Binder edits against a Geomonas NifB/NifX family molybdenum-iron cluster-binding protein

The target is a NifB/NifX family molybdenum-iron cluster-binding protein from Geomonas, and the sequence used may be only one domain of it. Proteins of this family are associated with the iron-molybdenum cofactor of nitrogenase.

Target sequence: MELRVALASSDGIVVDQHFGRATRFSIYRLTDGGWEHLEDRDNIPACAGQEHADGMLEQTAEVISDCRGVAVARIGVTAMDVLLARRIFPFVLELPVGEALQVLQKSKLIHRAIKS

The site combines a greasy strand (Phe89, Pro90, Phe91, Val92), a helix running from Val77 to Leu84, and a basic patch of Arg87, Lys108 and Arg112. Asp81 supplies a negative charge, and His18 and Arg74 sit in nearby loops.

The binder is a 78-residue minibinder: an N-terminal loop followed by three helices.

Starting sequence: SEEEEEISDPAVSIMYRVAVEFMEALRSGDDEEVEELIEFANSPEKIRALERLEEFFERRGKEELARAVRELLRRVRQ

Here is the predicted structure of the unmutated complex.
């Protein structure tokens, strides 16, 4: 299985979004030549001001359910629990995309998840 | 209070990841990774972040992560 990660980025340049307010995820896969951008996925944020937005964190996690890691600028405690229960590992990395990807590549946690 | 806490403090965010990596390194017996993480965590700012995370994990019932943080703190303080 290939290793995929999601980056909560409004512009594809900087990881700049809170997980609960993320409108877009840039999806990358790890190849022998490094990270390859696969696609961007739009998302209706869990905290978009809707009166009953409870449970929308699970819908956001579903958008990236094929990923082993997600880089975000900020994340709430509840979202942390939702992601960890799905074995999607959140990384708080408010960085340019390239630097965030380097951090993710070096994390043994994400690589261990692949071998199962 | 536990509601609506966000993780945006750089030291806490880094050490949250380190705590998870340390727990997994202990589980897998990766002694080289264990020693690398101990050395990485050895500064006052990072130790304070781990202390906050220990309390956070205990409040949330994440016992294995809390134990991992306690072990990391014990090793760093030696």
């Amino acid at each position: 299985m290939e290793l995929r990660v999601a980056l909560a980025s409004s512009d594809g340049i900087v990881v700049d979004q809170h997980f609960g307010r993320a409108t877009r995820f840039s999806i990358y896969r790890l190849t022998d030549g490094g990270w390859e951008h696969l696609e961007d996925r739009d998302n209706i944020p869990a905290c978009a001001g809707q009166e009953h937005a409870d449970g929308m964190l699970e819908q956001t996690a579903e958008v990236i359910s094929d990923c082993r890691g997600v880089a975000v600028a900020r994340i709430g405690v509840t979202a942390m629990d939702v992601l960890l229960a799905r074995r999607i590992f959140p990384f708080v990395l408010e960085l340019p995309v390239g630097e965030a990807l380097q951090v993710l590549q070096k994390s043994k946690l994400i690589h261990r998840a692949i071998k199962s | 209070s536990e509601e609506e806490e966000e993780i945006s403090d750089p030291a806490v965010s880094i050490m949250y990841r380190v705590a998870v990596e340390f727990m997994e390194a202990l589980r897998s017996g990766d002694d080289e990774e264990v020693e690398e993480l101990i050395e990485f965590a050895n500064s006052p700012e990072k130790i304070r972040a781990l202390e906050r995370l220990e309390e956070f994990f205990e409040r949330r019932g994440k016992e294995e992560l809390a134990r991992a943080v306690r072990e990391l703190l014990r090793r760093v303080r030696q």

In the starting model, the binder's loop residues Glu5 and Ile7 made backbone-to-backbone hydrogen bonds with the target's Val77 and Ile75. Helix 1 lay over the greasy strand and Leu84, while helices 2 and 3 added charged contacts and Phe56. The structures and the shifts in binding described here all come from a computational model; nobody has measured them. Each candidate was built on the baseline, meaning the best design up to that point.

1. The first candidate put aspartate in place of Glu21 and of Glu24, both on helix 1. Glu21 only grazed the target's Leu109 and Arg112, and Glu24 had no lasting contact. The candidate ranked level with the baseline, which stayed. Neither aspartate held a steady contact, though binder Glu5 now rested against Val77. Shortening two acids that did little probably had little to disturb.

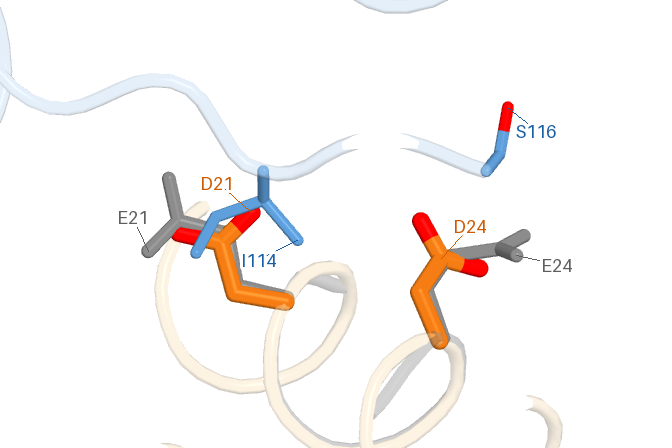
Close-up of aspartate in place of Glu21 and Glu24, with the old side chains gray, the new ones orange and the target's Ile114 and Ser116 blue. Here and below, any dashes link polar atoms that lie close in one sampled model; the discussion ignores those that don't recur across predictions.

2. The next edit was asparagine in place of Arg60, on helix 3, where the arginine formed a salt bridge with the target's Asp81. This candidate ranked far better and became the new baseline. Asn60 merely brushed Val77, while on helix 1 Arg17 gained a side-chain hydrogen bond to the backbone of Leu109 and Val18 settled against the same leucine. Losing a salt bridge does not explain a large predicted gain; the new helix 1 contacts may be part of it.

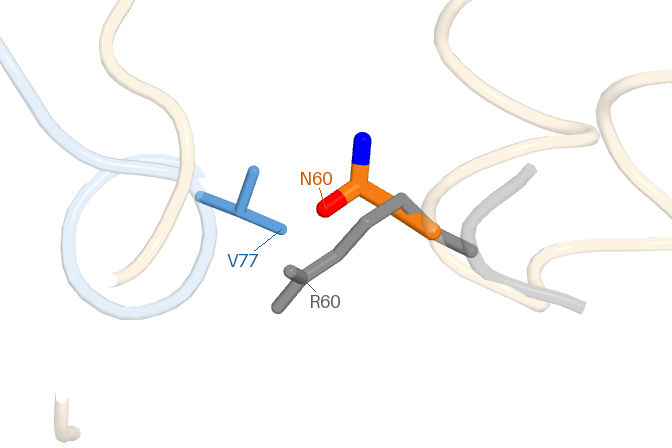
Close-up of asparagine in place of Arg60, with the target's Val77.

3. Two loop edits came together: tyrosine in place of Glu2 and arginine in place of Ile7. Glu2 touched nothing steadily, whereas Ile7 paired backbone to backbone with Ile75 and laid its side chain on Met80. The pair ranked far worse, so the baseline stood. The model could not place this complex with any confidence, leaving no new contacts to read. A charged side chain is a poor match for greasy Met80, which may have contributed, but the edits were not separated.

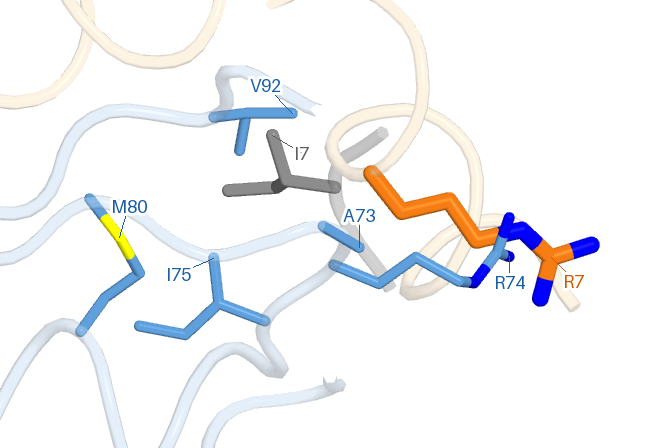
Close-up of arginine in place of Ile7, with the target's Ala73, Arg74, Ile75, Met80 and Val92.

4. Here alanine took the place of Glu5 in the loop, and glycine the place of Asn60 on helix 3. Glu5 lightly touched Gly76 and Val77; Asn60 touched Val77 just as lightly. The candidate ranked worse and was dropped. Ala5 did form a backbone pair with Val77, and Glu4 gained a hydrogen bond to that residue's backbone, but Val18 came away from Leu109 and Phe56 from Val77. Those two lost greasy contacts are a plausible cause, and the blame cannot be divided between the edits.

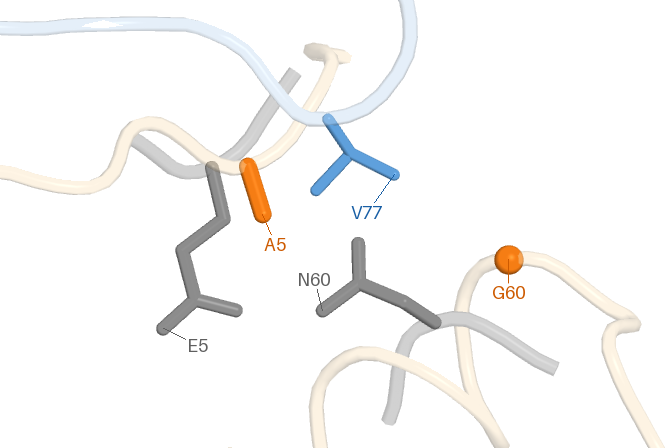
Close-up of alanine in place of Glu5 and glycine in place of Asn60, with the target's Val77.

5. Tryptophan was tried in place of Glu21 on helix 1 and in place of Phe56 on helix 3. Glu21 formed a salt bridge with Arg112, and Phe56 sat against Val77. Together the edits were predicted to destabilize the complex strongly, and the baseline remained. Trp21 covered Phe89, Leu109 and Arg112, and Trp56 kept Val77, yet Arg17 lost its hold on Leu109. One reading is that the bulky rings displaced their neighbors, though which ring mattered is unknown.

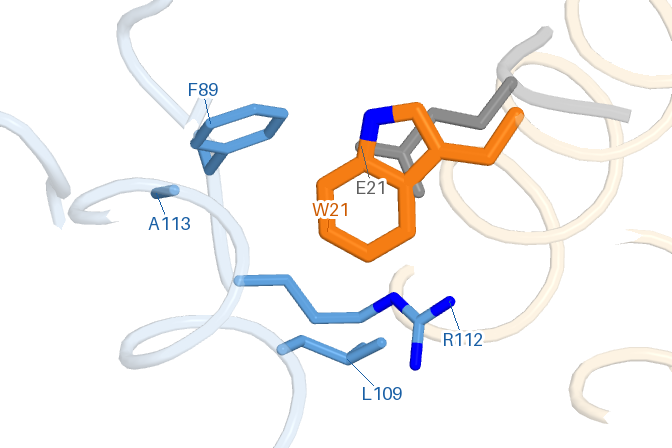
Close-up of tryptophan in place of Glu21, with the target's Phe89, Leu109, Arg112 and Ala113.

6. This candidate carried lysine in place of Arg17 on helix 1 and aspartate in place of Glu32 on helix 2. Arg17 lay along Leu84, Phe89 and Leu109 and hydrogen-bonded to the backbone of Leu109, despite sitting close to the like-charged Arg112. Glu32 had no steady contact. The result ranked far worse and was not kept. Lys17 still touched Phe89 and Leu109 but made no hydrogen bond, and Val18 left Leu109. Perhaps lysine kept the awkward positive charge without the bond that had offset it.

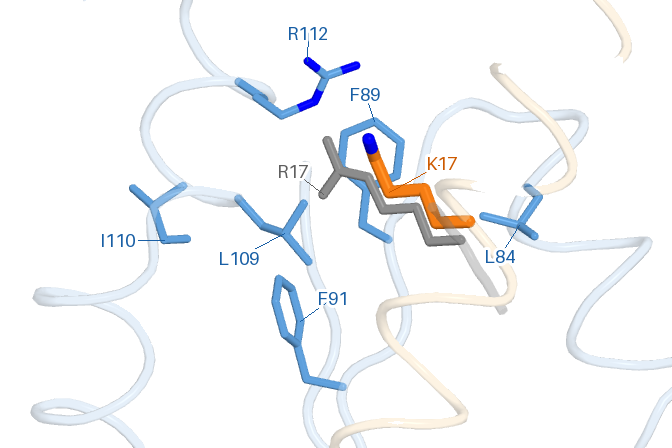
Close-up of lysine in place of Arg17, with the target's Leu84, Phe89, Phe91, Leu109, Ile110 and Arg112.

7. A single loop edit followed, proline in place of Glu5, which had only light contact with Gly76 and Val77. It ranked worse, and the baseline held. On paper the contacts improved: Pro5 paired with Val77 through its backbone and rested against it, and Glu4 hydrogen-bonded to the backbone of Val77. The contacts therefore do not account for the predicted loss.

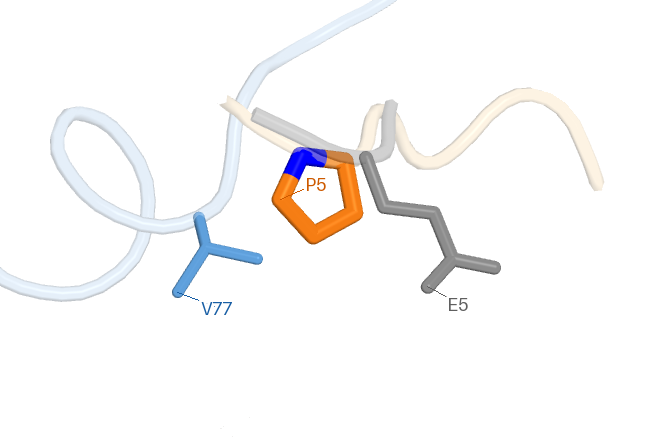
Close-up of proline in place of Glu5, with the target's Val77.

8. Asparagine in place of Ser13 was tested alone. Ser13 sits on helix 1 against Val92, with its side chain hydrogen-bonded to that residue's backbone. The edit was predicted to destabilize the complex by a large margin and went no further. No trustworthy placement emerged, so the new contacts are unknown. Asparagine is larger as well as polar, and there may be too little room for it beside the strand.

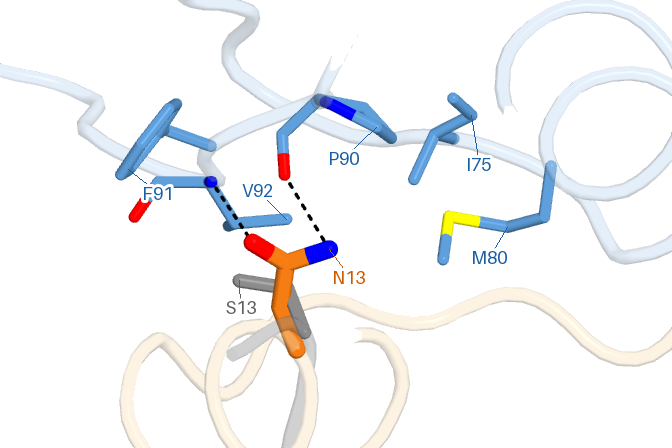
Close-up of asparagine in place of Ser13, with the target's Ile75, Met80, Pro90, Phe91 and Val92.

9. Two acids changed at once: aspartate in place of Glu4 in the loop, and alanine in place of Glu33 on helix 2. Glu4 rested on Val77 and Thr78, hydrogen-bonding to both the backbone and side chain of Thr78, while Glu33 formed a salt bridge with Arg112. The candidate ranked better and became the baseline. Asp4 kept both hydrogen bonds and also reached Gly76. Ala33 touched nothing, but Glu36 took over the salt bridge with Arg112, which may be why losing Glu33 cost so little. The gain belongs to the pair.

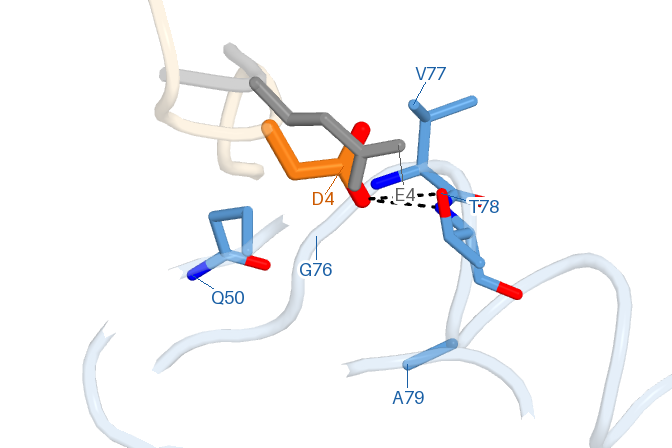
Close-up of aspartate in place of Glu4, with the target's Gln50, Gly76, Val77, Thr78 and Ala79.

10. Back in the loop, proline went in place of Glu3 and leucine in place of Glu5. Glu3 had no steady contact; Glu5 held its backbone pair with Val77. This one ranked worse than the baseline, which was retained. Leu5 kept the backbone pair and added side-chain contact with Val77, while Pro3 still touched nothing. Nothing in these contacts explains the drop, nor do they show which edit caused it.

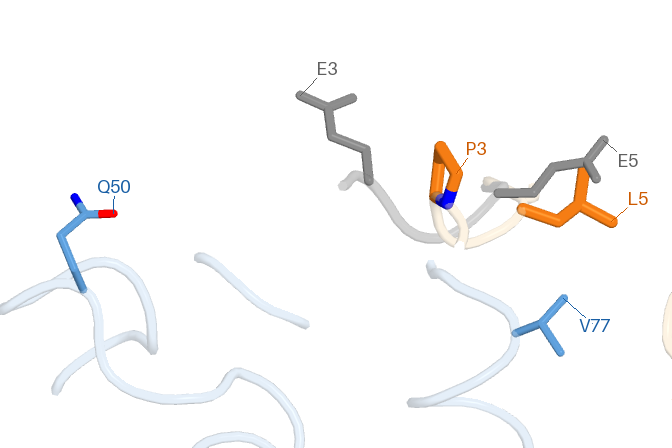
Close-up of leucine in place of Glu5 and proline in place of Glu3, with the target's Gln50 and Val77.

11. Neighboring helix 1 positions were edited next, with lysine in place of Tyr16 and valine in place of Arg17. Tyr16 covered Val77, Met80 and Leu84 and hydrogen-bonded to Asp81. Arg17 lay on Leu84, Phe89 and Leu109, with a hydrogen bond to the backbone of Leu109. The double edit ranked far worse and was set aside. The model gave no dependable placement. Swapping an aromatic ring for a charged chain over a largely greasy patch is a likely contributor, but Val17 was never tested separately.

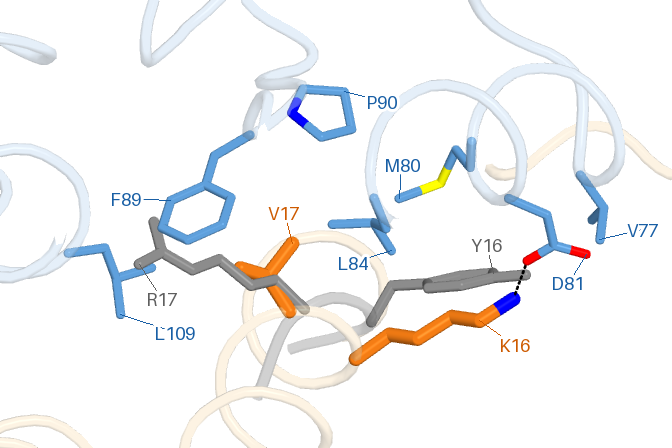
Close-up of valine in place of Arg17 and lysine in place of Tyr16, with the target's Val77, Met80, Asp81, Leu84, Phe89, Pro90 and Leu109.

12. Glycine in place of Ser8 was a small loop edit. The serine made slight contact with Ala73, Arg74 and Val92. The candidate was predicted to bind about as well as the baseline, which stayed in place. Gly8 grazed the same three residues, although Glu36 lost its salt bridge with Arg112. The serine side chain apparently contributed little.

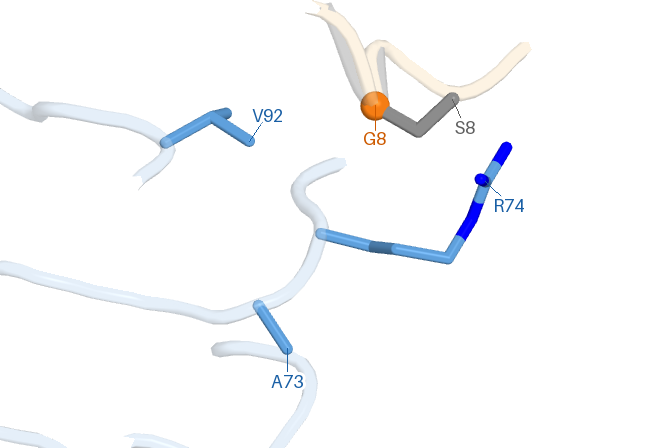
Close-up of glycine in place of Ser8, with the target's Ala73, Arg74 and Val92.

13. Helix 1 then received arginine in place of Pro10 and glutamate in place of Val20. Pro10 rested on Val92, and Val20 just reached Leu84. A large predicted destabilization followed, and neither edit was carried on. Arg10 shifted to Leu93, while Glu20 lay against Leu84 with its charge close to Asp81. Repulsion between those two acids is a reasonable partial explanation, but Arg10 cannot be cleared.

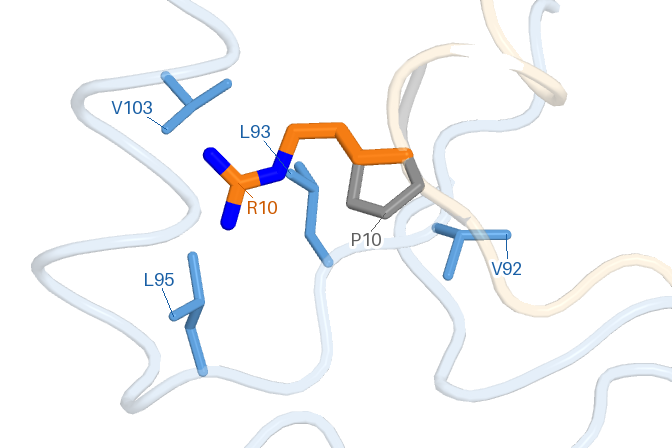
Close-up of arginine in place of Pro10, with the target's Val92, Leu93, Leu95 and Val103.

14. Both phenylalanines, Phe40 on helix 2 and Phe56 on helix 3, were exchanged for tryptophan. Phe40 lay against Leu109 and Phe56 against Val77. The candidate ranked far worse, leaving the baseline untouched. Its pose was too uncertain to show what the new rings touched. Extra bulk at two packed positions may have been hard to fit, though their effects cannot be told apart.

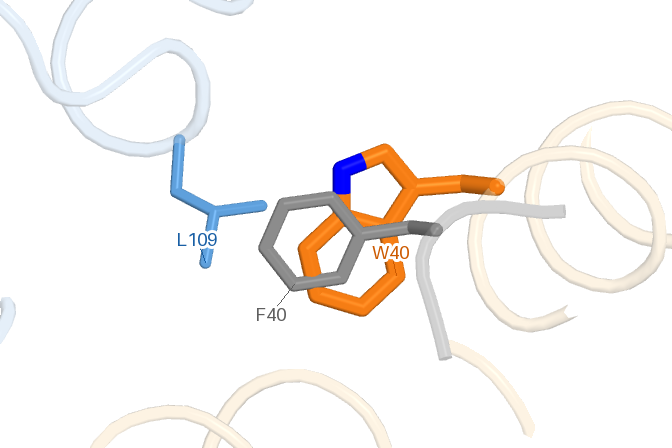
Close-up of tryptophan in place of Phe40, with the target's Leu109.

15. Valine in place of Ile7 was a lighter loop edit. Ile7 paired with Ile75 through its backbone and covered Met80. It made no real difference to the ranking, and the baseline was kept. Val7 preserved the backbone pair but gave up Met80, while Glu6 now rested on Ile75. Valine is smaller but still greasy, which fits the unchanged prediction.

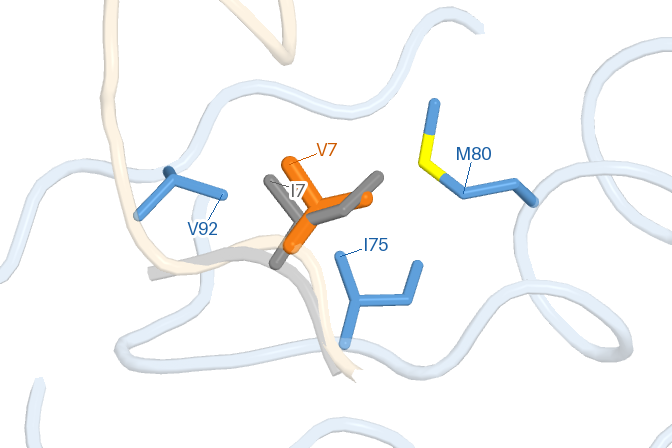
Close-up of valine in place of Ile7, with the target's Ile75, Met80 and Val92.

16. Aspartate in place of Glu3 was paired with methionine in place of Glu24. Glu3, in the loop, touched nothing steadily; Glu24, on helix 1, formed a salt bridge with Arg87. The two designs ranked about equally, so the baseline did not move. Neither new residue held a target contact. The lost salt bridge was probably worth little, perhaps because it was exposed to water.

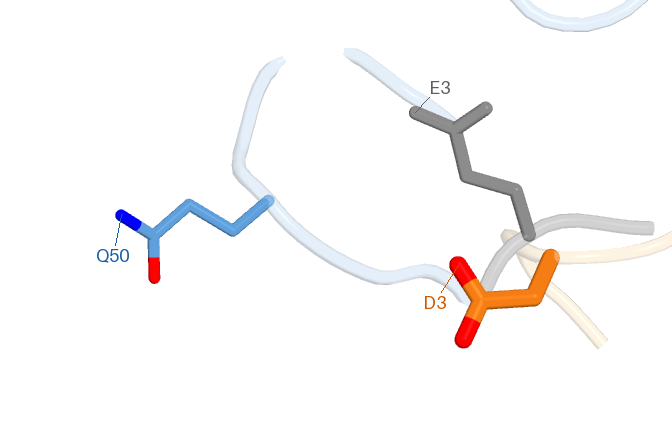
Close-up of aspartate in place of Glu3, with the target's Gln50.

17. Glutamine in place of Glu24 tested that helix 1 position alone, removing the charge but keeping the size. The glutamate's contact was again the salt bridge with Arg87. The ranking barely moved, and the baseline continued. Gln24 made no steady contact, and Glu6 drew away from His18. The charge at position 24 seems to matter little to the prediction.

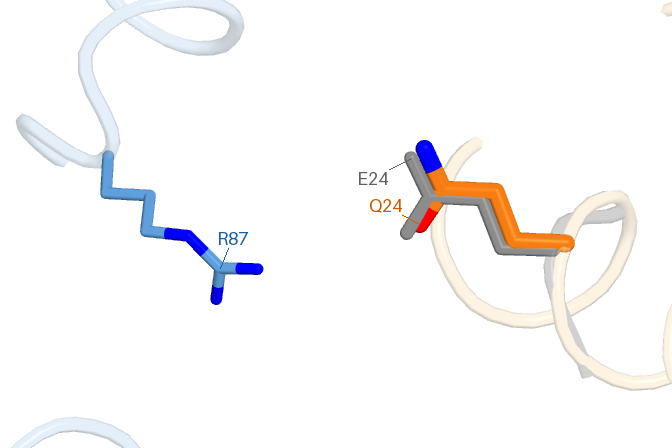
Close-up of glutamine in place of Glu24, with the target's Arg87.

18. Two greasy residues entered the loop: isoleucine in place of Glu2 and methionine in place of Asp4. Glu2 had no steady contact, but Asp4 lay on Gly76, Val77 and Thr78 and hydrogen-bonded to the backbone and side chain of Thr78. The candidate ranked far worse and was rejected. Met4 only skimmed Thr78, Ile2 touched nothing, and Glu6 left His18. Methionine cannot replace aspartate's hydrogen bonds, a probable factor, with Ile2's share unknown.

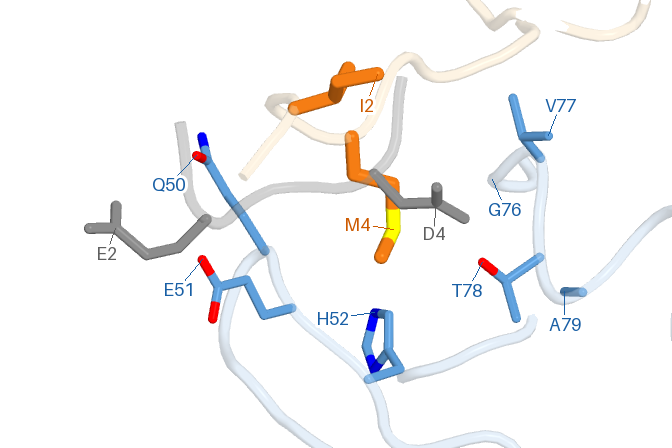
Close-up of methionine in place of Asp4 and isoleucine in place of Glu2, with the target's Gln50, Glu51, His52, Gly76, Val77, Thr78 and Ala79.

19. Finally, helix 1 took alanine in place of Ser13 and serine in place of Arg17. Ser13 touched Val92 and hydrogen-bonded to its backbone; Arg17 covered Leu84, Phe89 and Leu109 and hydrogen-bonded to the backbone of Leu109. The pair ranked far better and became the baseline. Ala13 stayed on Val92, and Ser17 lightly touched the surrounding greasy residues. Glu21 gained Phe89 and a salt bridge with Arg87, replacing Glu24's. Removing a positive charge near the basic patch may have helped, but the edits were not separated.

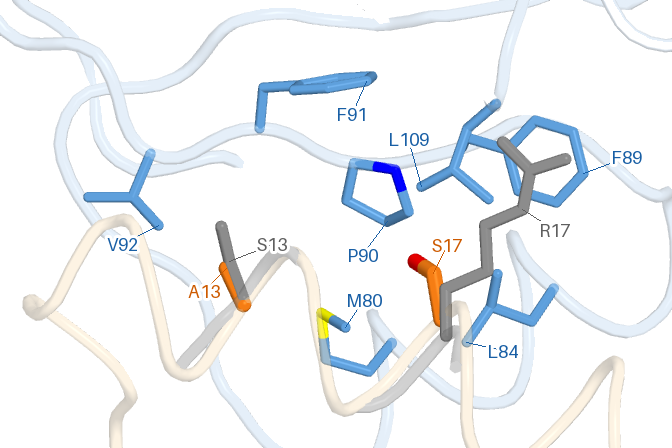
Close-up of serine in place of Arg17 and alanine in place of Ser13, with the target's Met80, Leu84, Phe89, Pro90, Phe91, Val92 and Leu109.

That last candidate is the overall best, predicted to bind far better than the start. It carries Asp4, Ala13, Ser17, Ala33 and Asn60.

Final sequence: SEEDEEISDPAVAIMYSVAVEFMEALRSGDDEAVEELIEFANSPEKIRALERLEEFFERNGKEELARAVRELLRRVRQ

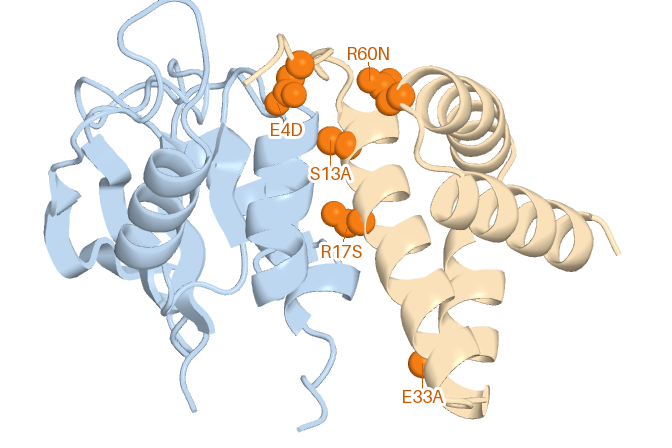
The whole final complex, with the target pale blue, the binder pale orange and the side chains that differ from the start shown as orange spheres.

What does this target want from a binder? The predictions favor a loop that runs along Ile75 to Thr78, with a short acid at position 4 to hydrogen-bond to Thr78. Position 7 should stay greasy: valine matched isoleucine, while arginine appeared only in a failing pair. Glu5 is best left alone, since alanine, proline and leucine all ranked worse, though only proline was tested by itself and the contacts do not say why.

On helix 1, position 13 beside Val92 calls for a small residue; asparagine alone ranked far worse. Tyr16 covers Met80 and Leu84 and reaches Asp81, so it is worth keeping. At position 17, serine featured in a large gain, while lysine and valine featured in large losses, always alongside another edit. Avoid an acid at position 20, near Asp81.

Toward the basic patch, acids at positions 21 and 36 suit Arg87 and Arg112, whereas position 24 is tolerant. Phe40 and Phe56 are safer as phenylalanine, because every candidate that enlarged either one ranked far worse, though never with a single edit. Asparagine at position 60 was a large predicted gain on its own, a reminder that a visible salt bridge is not always worth preserving.